# Designing a nanobody against an Entomomonas DUF3158 family protein

The target is a DUF3158 family protein from Entomomonas.

Target sequence: MQNSEQSAYKLAEQIVSSSAEQIASLKGLLKGKGEHEDSALLISHAKYLKPKIFRLMEELLVIVNQPPYTLFDLRMRIQNSAGDNSYLRWRNSDFTLMGVHIWENAMLNPPVRNEQSLKWLNDLAYFEIARLELNKHMSYLSILSKQHKEHLQNLDKVTMVLKKSTEQFKR

Starting nanobody, numbered sequentially rather than by an antibody scheme: QVQLVESGGGLVQPGRSLRLSCAASGYDISSDAMAWYRQAPGKQRELVASIFSDGGTKYADSVKGRFTISRDNGKNTVYLQMNSLKPEDTAVYYCNVQTIDYWGQGTQVTVSS

Co-folded model of the target and the binder:
């Protein structure tokens, strides 16, 4: 299972770290003064980052959905929500159930209880952390984009109301 | 209805090449991660190659430099070009749509003199 330099745990850590670096690239864009261009740049950058986080979600699936972890009757999947979000979910292997309770049950009922299964349980615990982190990052990008789109609509409305008000004085 | 139709397997001599195809219908694979797995007799199924939604690829160490996964979104098809085949590559090869965890029926590849 484990290659000479890269355990599944370490690969998952690298995925989470890469995702955090993508989110950190927003730091300079958040310093704006609330101008129209500032919000437009944030919306554009969030749109640029979403496929990068999605790729990291896909890479996590490759790590998780193979032996030995599939012996725990666990699969991780990407689920697309209405309105543009993708997020990671736990499922059983025949896809009849879903939710974090599937992961909890697997952790509490390992197929074998020895030193090797303890190592696998540590990996599975980190895979749950990775699922939570990637889902959080994807959700943050969606929330950020939505809030700035609403801000732009409100700024446009200020301009429209002022224009309409001043036109009434030119009659 | 999702269908994956695999083709291109067969019996070949060591050192030769094969190209596997996995044509999908009832599902658009262009925005999905696709993979090839293989299972030799008496062994667990193993990942051979992945192609991600952004076009990036990853390979098992045992096939790096010899196998190439590719995708033709216009034909809704994924390929596995297998060069410099070895007896150790003998297996049933399966195509997989990762986001829905759907599998083809497999195609046999046998590398033997």
């Amino acid at each position: 299972m484990q290659n000479s330099e890269q355990s599944a745990y370490k690969l998952a850590e690298q995925i989470v770290s890469s995702s955090a670096e993508q989110i950190a690239s927003l730091k300079g864009l958040l310093k704006g003064k609330g101008e129209h261009e500032d919000s437009a740049l944030l919306i554009s950058h969030a749109k640029y980052l979403k496929p990068k986080i999605f790729r990291l979600m896909e890479e996590l699936l490759v790590i998780v959905n193979q032996p030995p972890y599939t012996l725990f009757d666990l699969r991780m999947r990407i689920q697309n929500s209405a309105g543009d979000n993708s997020y990671l979910r736990w499922r059983n292997s025949d896809f009849t159930l879903m939710g974090v309770h599937i992961w909890e049950n697997a952790m509490l009922n390992p197929p074998v209880r020895n030193e090797q299964s303890l190592k696998w349980l540590n990996d599975l615990a980190y895979f749950e952390i990775a699922r939570l982190e990637l889902n959080k990052h994807m959700s943050y990008l969606s929330i950020l984009s939505k809030q700035h789109k609403e801000h732009l609509q409100n700024l446009d409305k200020v301009t429209m109301v002022l224009k309409k008000s001043t036109e009434q004085f030119k009659r | 209805q999702v269908q994956l139709v695999e083709s291109g397997g067969g019996l070949v001599q060591p050192g030769r090449s094969l190209r596997l195809s996995c044509a999908a219908s009832g599902y658009d694979i262009s925005s999905d991660a696709m993979a090839w797995y293989r299972q030799a007799p008496g062994k667990q199924r193993e990942l051979v190659a992945s192609i991600f939604s952004d076009g990036g690829t990853k390979y098992a160490d045992s096939v790096k430099g010899r196998f190439t996964i590719s995708r033709d979104n216009g034909k809704n098809t994924v390929y596995l070009q297998m060069n410099s085949l070895k007896p150790e590559d003998t297996a049933v090869y399966y195509c997989n749509v990762q986001t829905i965890d759907y599998w083809g029926q497999g195609t046999q590849v046998t590398v033997s003199s």

All structures and binding effects described here are computed by a prediction model, not measured in a laboratory.

## 1. Ala33 to Pro, Lys58 to Glu, Asp101 to Glu

The first candidate changes binder Ala33 to Pro in CDR1, Lys58 to Glu in CDR2 and Asp101 to Glu in CDR3, and is predicted to bind far worse. Originally, Ala33 rests against target Glu58 and hydrogen-bonds to it through the backbone, Lys58 forms a salt bridge with target Glu59, and Asp101 lies against target Phe95.

The candidate cannot be placed reliably. Proline lacks a backbone NH and glutamate could repel target Glu59, but neither explanation is tested separately here.

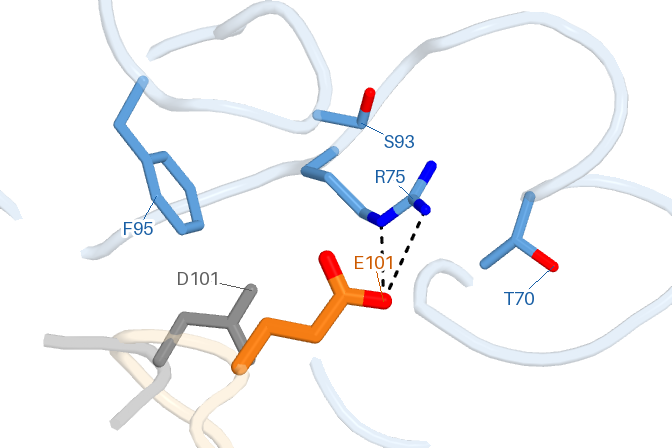
Asp101 to Glu, with the old side chain gray, the new one orange, and target Thr70, Arg75, Ser93 and Phe95 blue. Only one of the repeated predictions is pictured each time, with dashes for its possible hydrogen bonds; the text follows the consensus of the predictions, so the two can differ.

## 2. Ser50 to Leu, Lys58 to Thr, Thr99 to Met

Changing Ser50 to Leu and Lys58 to Thr in CDR2, with Thr99 to Met in CDR3, is expected to give a weaker binder. Beforehand, Ser50 only grazes target Val62, while Thr99 sits against target Ile78. No dependable pose emerges. Removing the charge that pairs with target Glu59 may contribute, as may the added bulk. The starting design remains the running best.

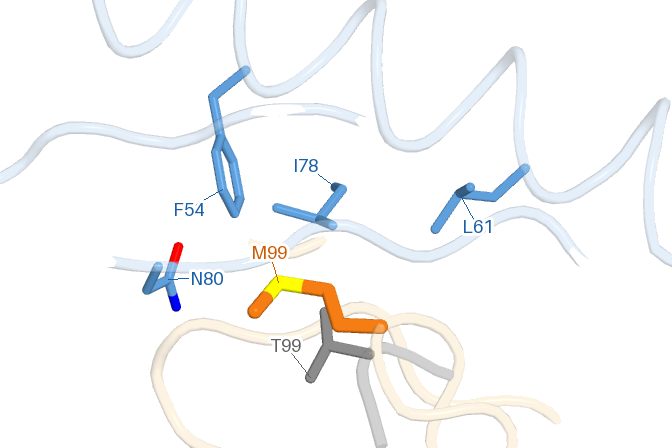
Thr99 to Met, with target Phe54, Leu61, Ile78 and Asn80.

## 3. Asp28 to Asn, Ser50 to Thr

With Asp28 to Asn in CDR1 and Ser50 to Thr, the nanobody is predicted to bind better. Position 28 has no consistent target contact in either form, and Thr50 grazes target Val62 as serine does. The visible gain is elsewhere: a hydrogen bond between the backbones of binder Thr99 and target Ile78. Local contacts do not explain the result, and both substitutions enter the running best.

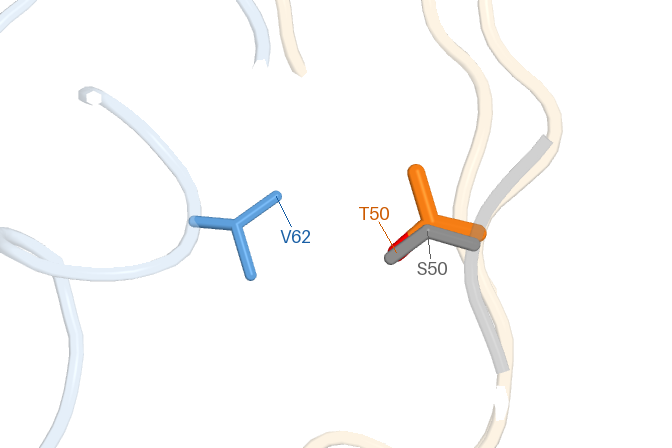
Ser50 to Thr, with target Val62.

## 4. Ser53 to Ile, Asp54 to Leu

The CDR2 substitutions Ser53 to Ile and Asp54 to Leu are predicted to destabilize the complex greatly. In the running best, Ser53 hydrogen-bonds to target Glu58 through both backbone and side chain, and Asp54 forms a salt bridge with target Arg55. Hydrocarbon side chains supply neither hydroxyl nor charge, which may explain why the candidate finds no convincing position on this charged helix.

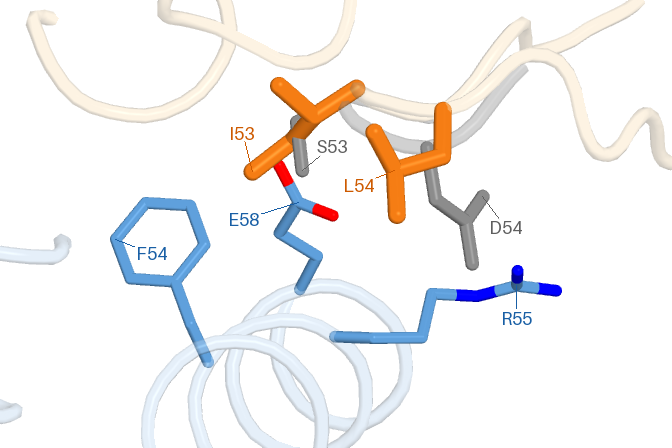
Ser53 to Ile and Asp54 to Leu, overlaid on the earlier pose, with target Phe54, Arg55 and Glu58.

## 5. Phe52 to Trp

Phe52 to Trp, also in CDR2, is expected to make a much weaker binder. Phenylalanine lies across target Arg55, Glu58, Glu59 and Val62; even charged residues offer carbon-rich stems for a ring to rest on. With tryptophan, the binding arrangement is uncertain. Its larger ring plausibly does not fit the space.

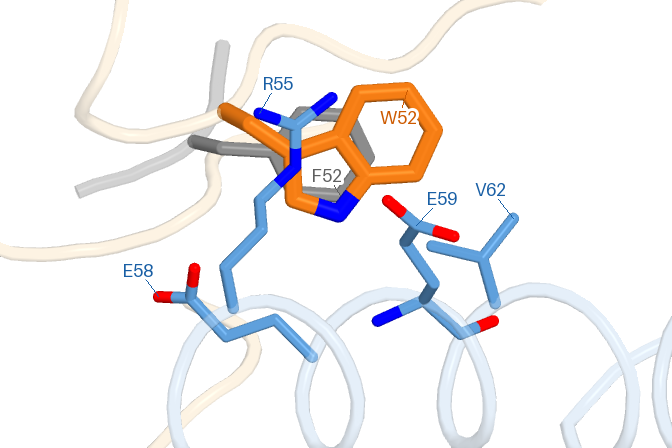
Phe52 to Trp, with target Arg55, Glu58, Glu59 and Val62.

## 6. Thr50 to Tyr, Asp101 to Tyr

A candidate carrying Thr50 to Tyr and Asp101 to Tyr is predicted to bind worse. Tyr50 now presses against target Val62. Tyr101 keeps the contact with target Phe95, reaches target Asn65, Arg75 and Arg77, and hydrogen-bonds to Arg75.

However, binder Lys58 loses its salt bridge to target Glu59, and binder Thr99 its backbone bond to target Ile78. The rings may gain their contacts by shifting the binder away from more useful ones.

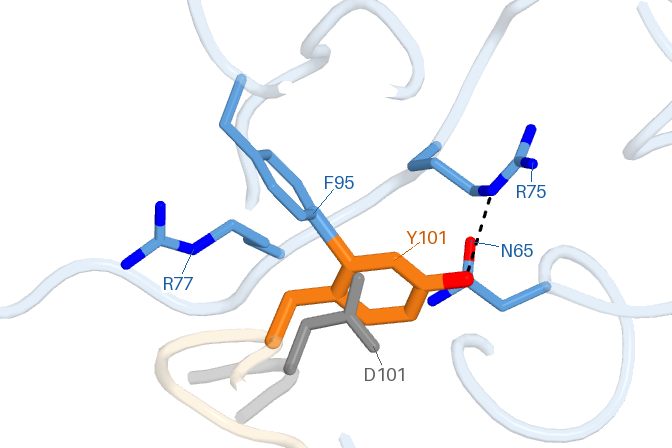
Asp101 to Tyr, with target Asn65, Arg75, Arg77 and Phe95.

## 7. Gly56 to Ser

Gly56 to Ser in CDR2 is predicted to destabilize the complex. Glycine hardly meets target Arg55, whereas serine hydrogen-bonds to it, but binder Asp54 stops packing against that arginine. Serine may draw the arginine out of position, or the loop may need glycine's backbone freedom.

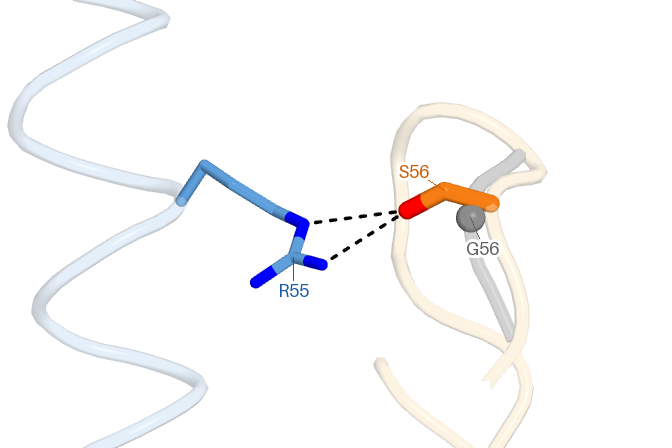
Gly56 to Ser, with target Arg55.

## 8. Phe52 to Tyr

A weaker binder is expected from Phe52 to Tyr. The ring still covers target Arg55, Glu58 and Glu59 but leaves Val62. Binder Lys58 comes near the similarly charged target Arg55, and binder Thr99 trades its packing against target Ile78 for Leu61. Together with the tryptophan result, this suggests a site with little room beyond phenylalanine.

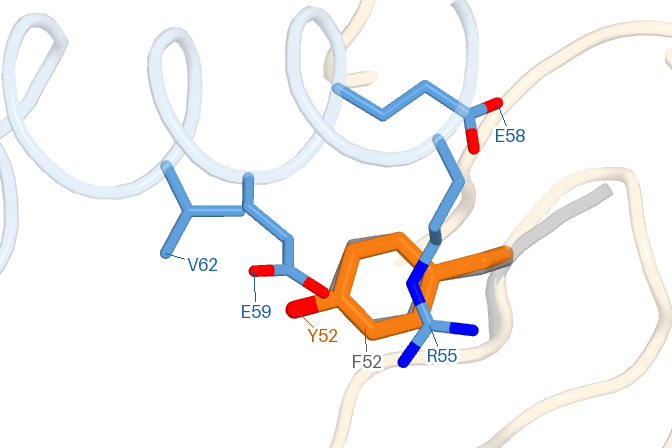
Phe52 to Tyr, with target Arg55, Glu58, Glu59 and Val62.

## 9. Ala33 to Leu, Lys58 to Arg, Thr99 to Ser

Together, Ala33 to Leu, Lys58 to Arg and Thr99 to Ser are predicted to stabilize the complex. Leu33 gives up the backbone bond to target Glu58 but still lies against it and reaches target Val62, which binder Phe52 releases. Arg58 retains the salt bridge to target Glu59, although it sits near positive target Arg55. Ser99 replaces the contacts to target Ile78 with a backbone hydrogen bond to target Arg77.

Leucine's hydrophobic reach is a plausible benefit, but the credit cannot be divided. All three substitutions join the running best.

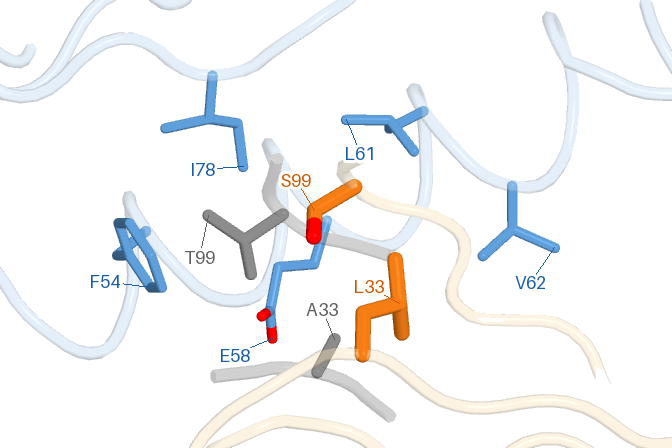
Thr99 to Ser and Ala33 to Leu, with target Phe54, Glu58, Leu61, Val62 and Ile78.

## 10. Gln98 to Lys

With Gln98 to Lys in CDR3, the candidate is predicted to bind better. Glutamine only skims target Leu61, Val62 and Asn65. Lysine lies against Val62 and hydrogen-bonds to the backbone of Asn65, so its carbon chain and amino tip seem to suit this meeting of helix and loop.

Binder Leu33 also gains contact with target Leu61, and framework Tyr37 hydrogen-bonds to target Gln66. This becomes the running best.

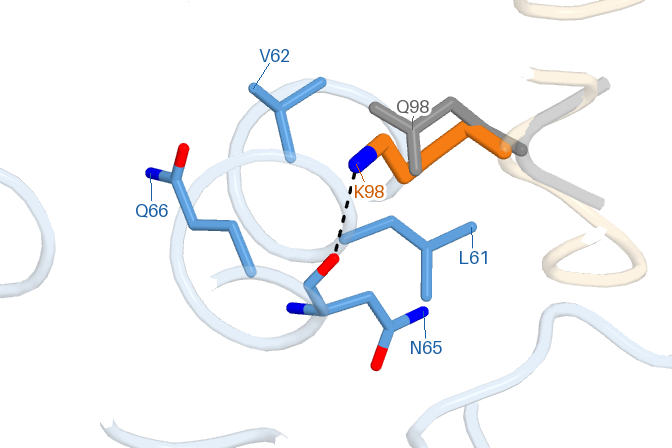
Gln98 to Lys, with target Leu61, Val62, Asn65 and Gln66.

## 11. Ser53 to Thr

Ser53 to Thr leaves predicted binding about the same. Threonine preserves the hydrogen bonds to target Glu58 and adds packing against it, while binder Leu33 loses touch with target Leu61. The gain and loss may cancel, and the running best keeps serine.

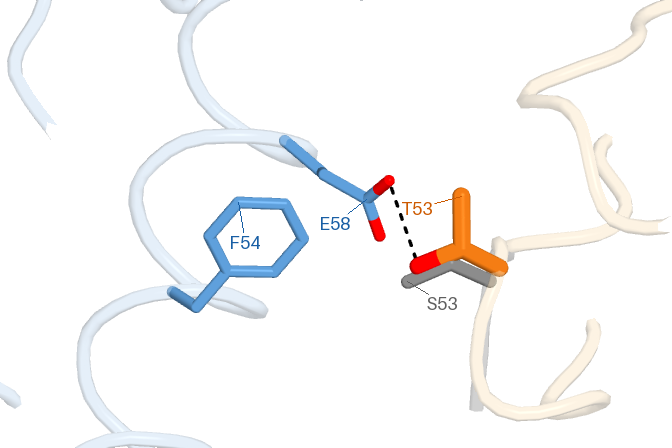
Ser53 to Thr, with target Phe54 and Glu58.

## 12. Asp54 to Glu

Changing Asp54 to Glu is expected to yield a weaker binder. The salt bridge to target Arg55 survives, but the packing against it disappears and the carboxylate approaches target Glu58. The extra methylene probably carries the negative charge too close to that acid.

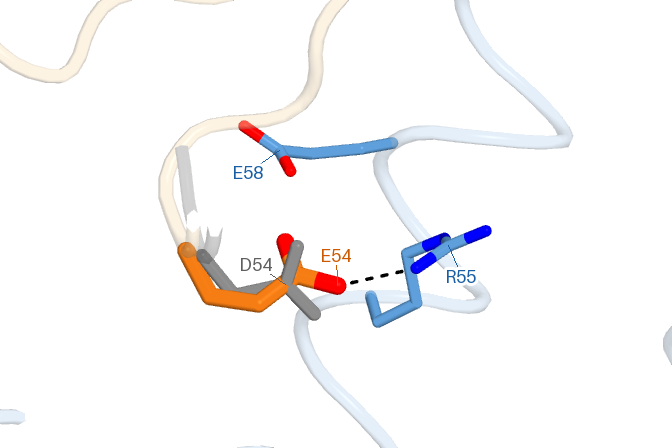
Asp54 to Glu, with target Arg55 and Glu58.

## 13. Ser53 to Thr, Ser99 to Thr

This candidate pairs Ser53 to Thr with Ser99 to Thr and is predicted to bind about as well as the running best. Thr53 again adds packing against target Glu58 while binder Leu33 leaves target Leu61. Ser99 by now only brushes target Arg77 and Phe95, and threonine does likewise. Neither substitution is kept.

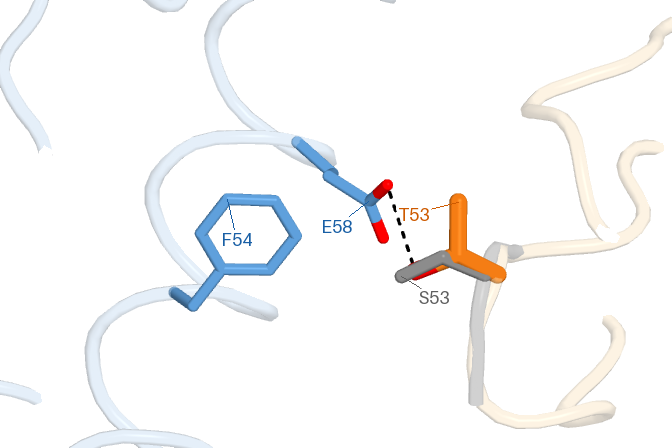
Ser53 to Thr in this candidate, with target Phe54 and Glu58.

## 14. Ser53 to Thr, Arg58 to Lys, Ser99 to Thr

Combining Ser53 to Thr, Arg58 to Lys and Ser99 to Thr makes little difference to the predicted stability of the complex. The threonines behave much as before. Lys58 keeps the salt bridge to target Glu59 without arginine's close approach to target Arg55. Comparison with the previous candidate suggests that either positive residue serves, and the running best is unchanged.

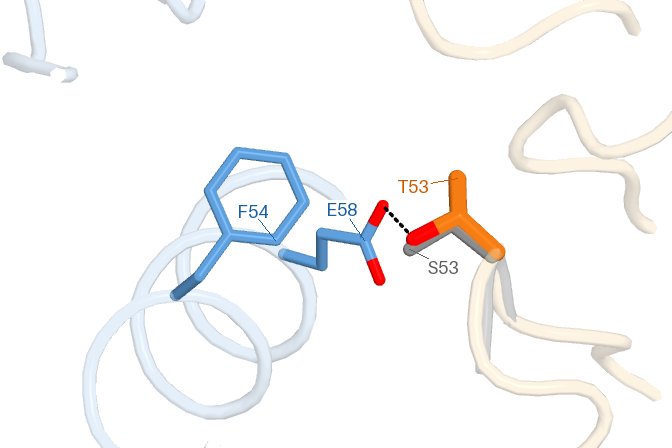
Ser53 to Thr, shown beside target Phe54 and Glu58.

## 15. Arg58 to Glu

On its own, binder Arg58 to Glu is predicted to destabilize the complex severely. Arginine pairs with target Glu59; with glutamate, no trustworthy pose is found. The likely cause is attraction turned into repulsion, which may also have harmed the first candidate.

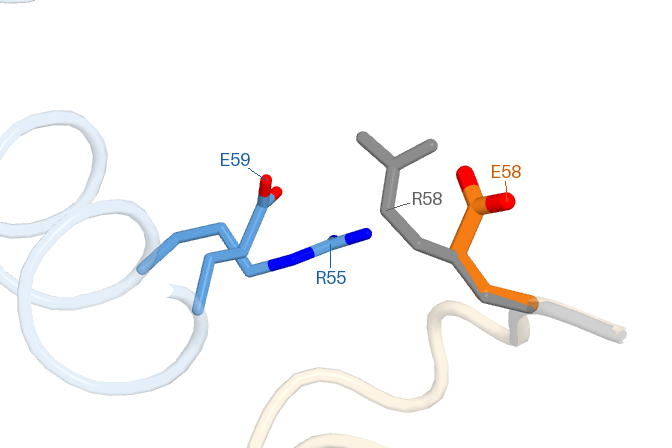
Arg58 to Glu, overlaid on the earlier pose, with target Arg55 and Glu59.

## 16. Gly56 to Ser, Arg58 to Asp, Ile100 to Leu

With Gly56 to Ser, Arg58 to Asp and, in CDR3, Ile100 to Leu, the nanobody is predicted to bind far worse. Ile100 has only marginal contact with target Arg77 and Phe95, and the new contacts cannot be established. Another acid facing target Glu59 is the leading suspect, although Ser56 is also unfavorable alone.

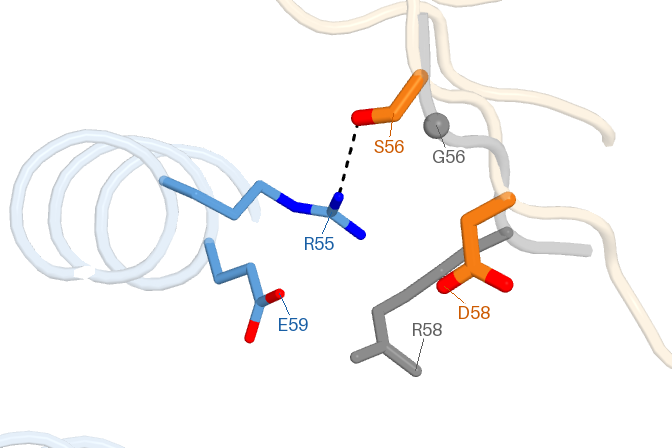
Arg58 to Asp and Gly56 to Ser, with target Arg55 and Glu59.

## 17. Thr50 to Glu, Lys98 to Ser

Thr50 to Glu with Lys98 to Ser is expected to produce a much weaker binder. No reliable placement results. Serine is probably too short to reproduce lysine's contacts with target Val62 and Asn65, while Glu50 may bring a charge beside that hydrophobic valine. Either or both could be responsible.

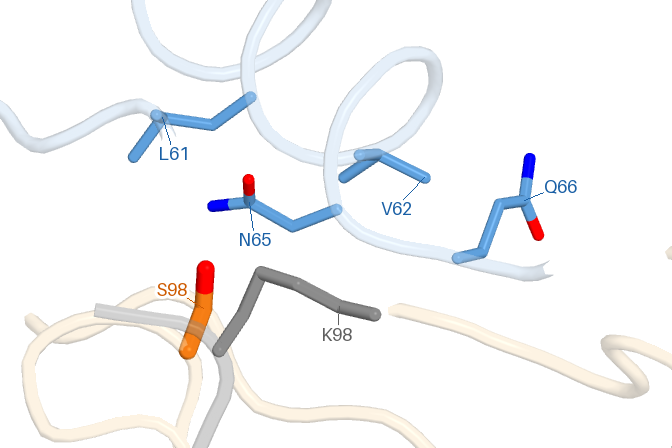
Lys98 to Ser, overlaid on the earlier pose, with target Leu61, Val62, Asn65 and Gln66.

## 18. Arg58 to His

After binder Arg58 to His, the candidate is predicted to bind worse. The salt bridge to target Glu59 disappears, and histidine instead rests against target Met1 and hydrogen-bonds to its backbone. Histidine is shorter and mostly neutral, and contact with a chain end seems a poor replacement for the charge pair.

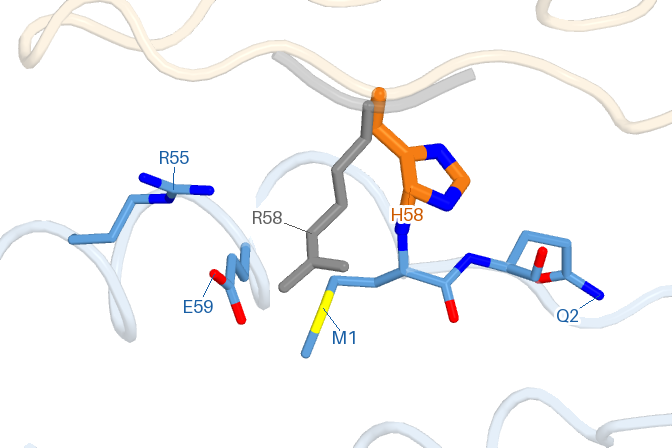
Arg58 to His, with target Met1, Gln2, Arg55 and Glu59.

## The final design

The overall best is candidate 10, which is predicted to bind far better than the start and has a confidently modelled interface. It carries Asp28 to Asn, Ala33 to Leu, Ser50 to Thr, Lys58 to Arg, Gln98 to Lys and Thr99 to Ser.

Final sequence: QVQLVESGGGLVQPGRSLRLSCAASGYNISSDLMAWYRQAPGKQRELVATIFSDGGTRYADSVKGRFTISRDNGKNTVYLQMNSLKPEDTAVYYCNVKSIDYWGQGTQVTVSS

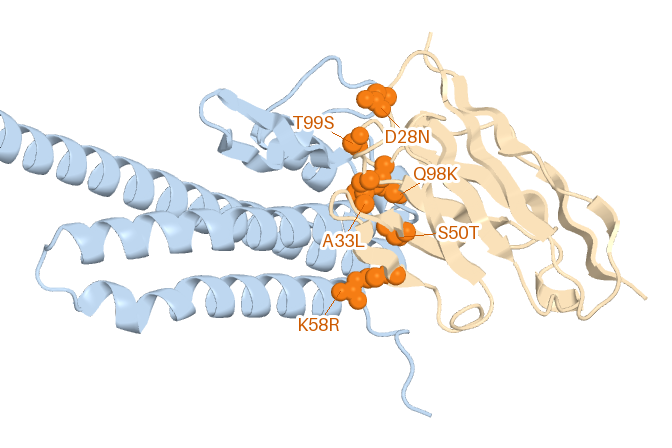
The final complex, with the target pale blue, the binder pale orange and side chains that differ from the start as orange spheres.

## What this target wants from a binder

The predictions favor a CDR2 matched to the charged face of the target helix. That means aspartate at binder position 54 for target Arg55, serine or threonine at 53 for target Glu58, and arginine or lysine at 58 for target Glu59. Phenylalanine at 52 covers their stems, and glycine is preferred to serine at 56.

Farther along, the favored design places Leu33 against target Leu61 and Val62, with Lys98 running past Val62 to the backbone of target Asn65. Binder Tyr37 hydrogen-bonds to target Gln66, while binder Asp101 forms a salt bridge with target Arg75 and rests on Phe95. Of these binder residues, only Lys98 is supported by a substitution made alone.

The predictions argue against an acid or histidine at binder position 58, larger rings at 52, a longer acid at 54, and a hydrophobic pair at 53 and 54. Large residues at 50 are suspect too, though tried only in combinations. New contacts do not by themselves improve predicted binding, so each should be weighed against what it displaces.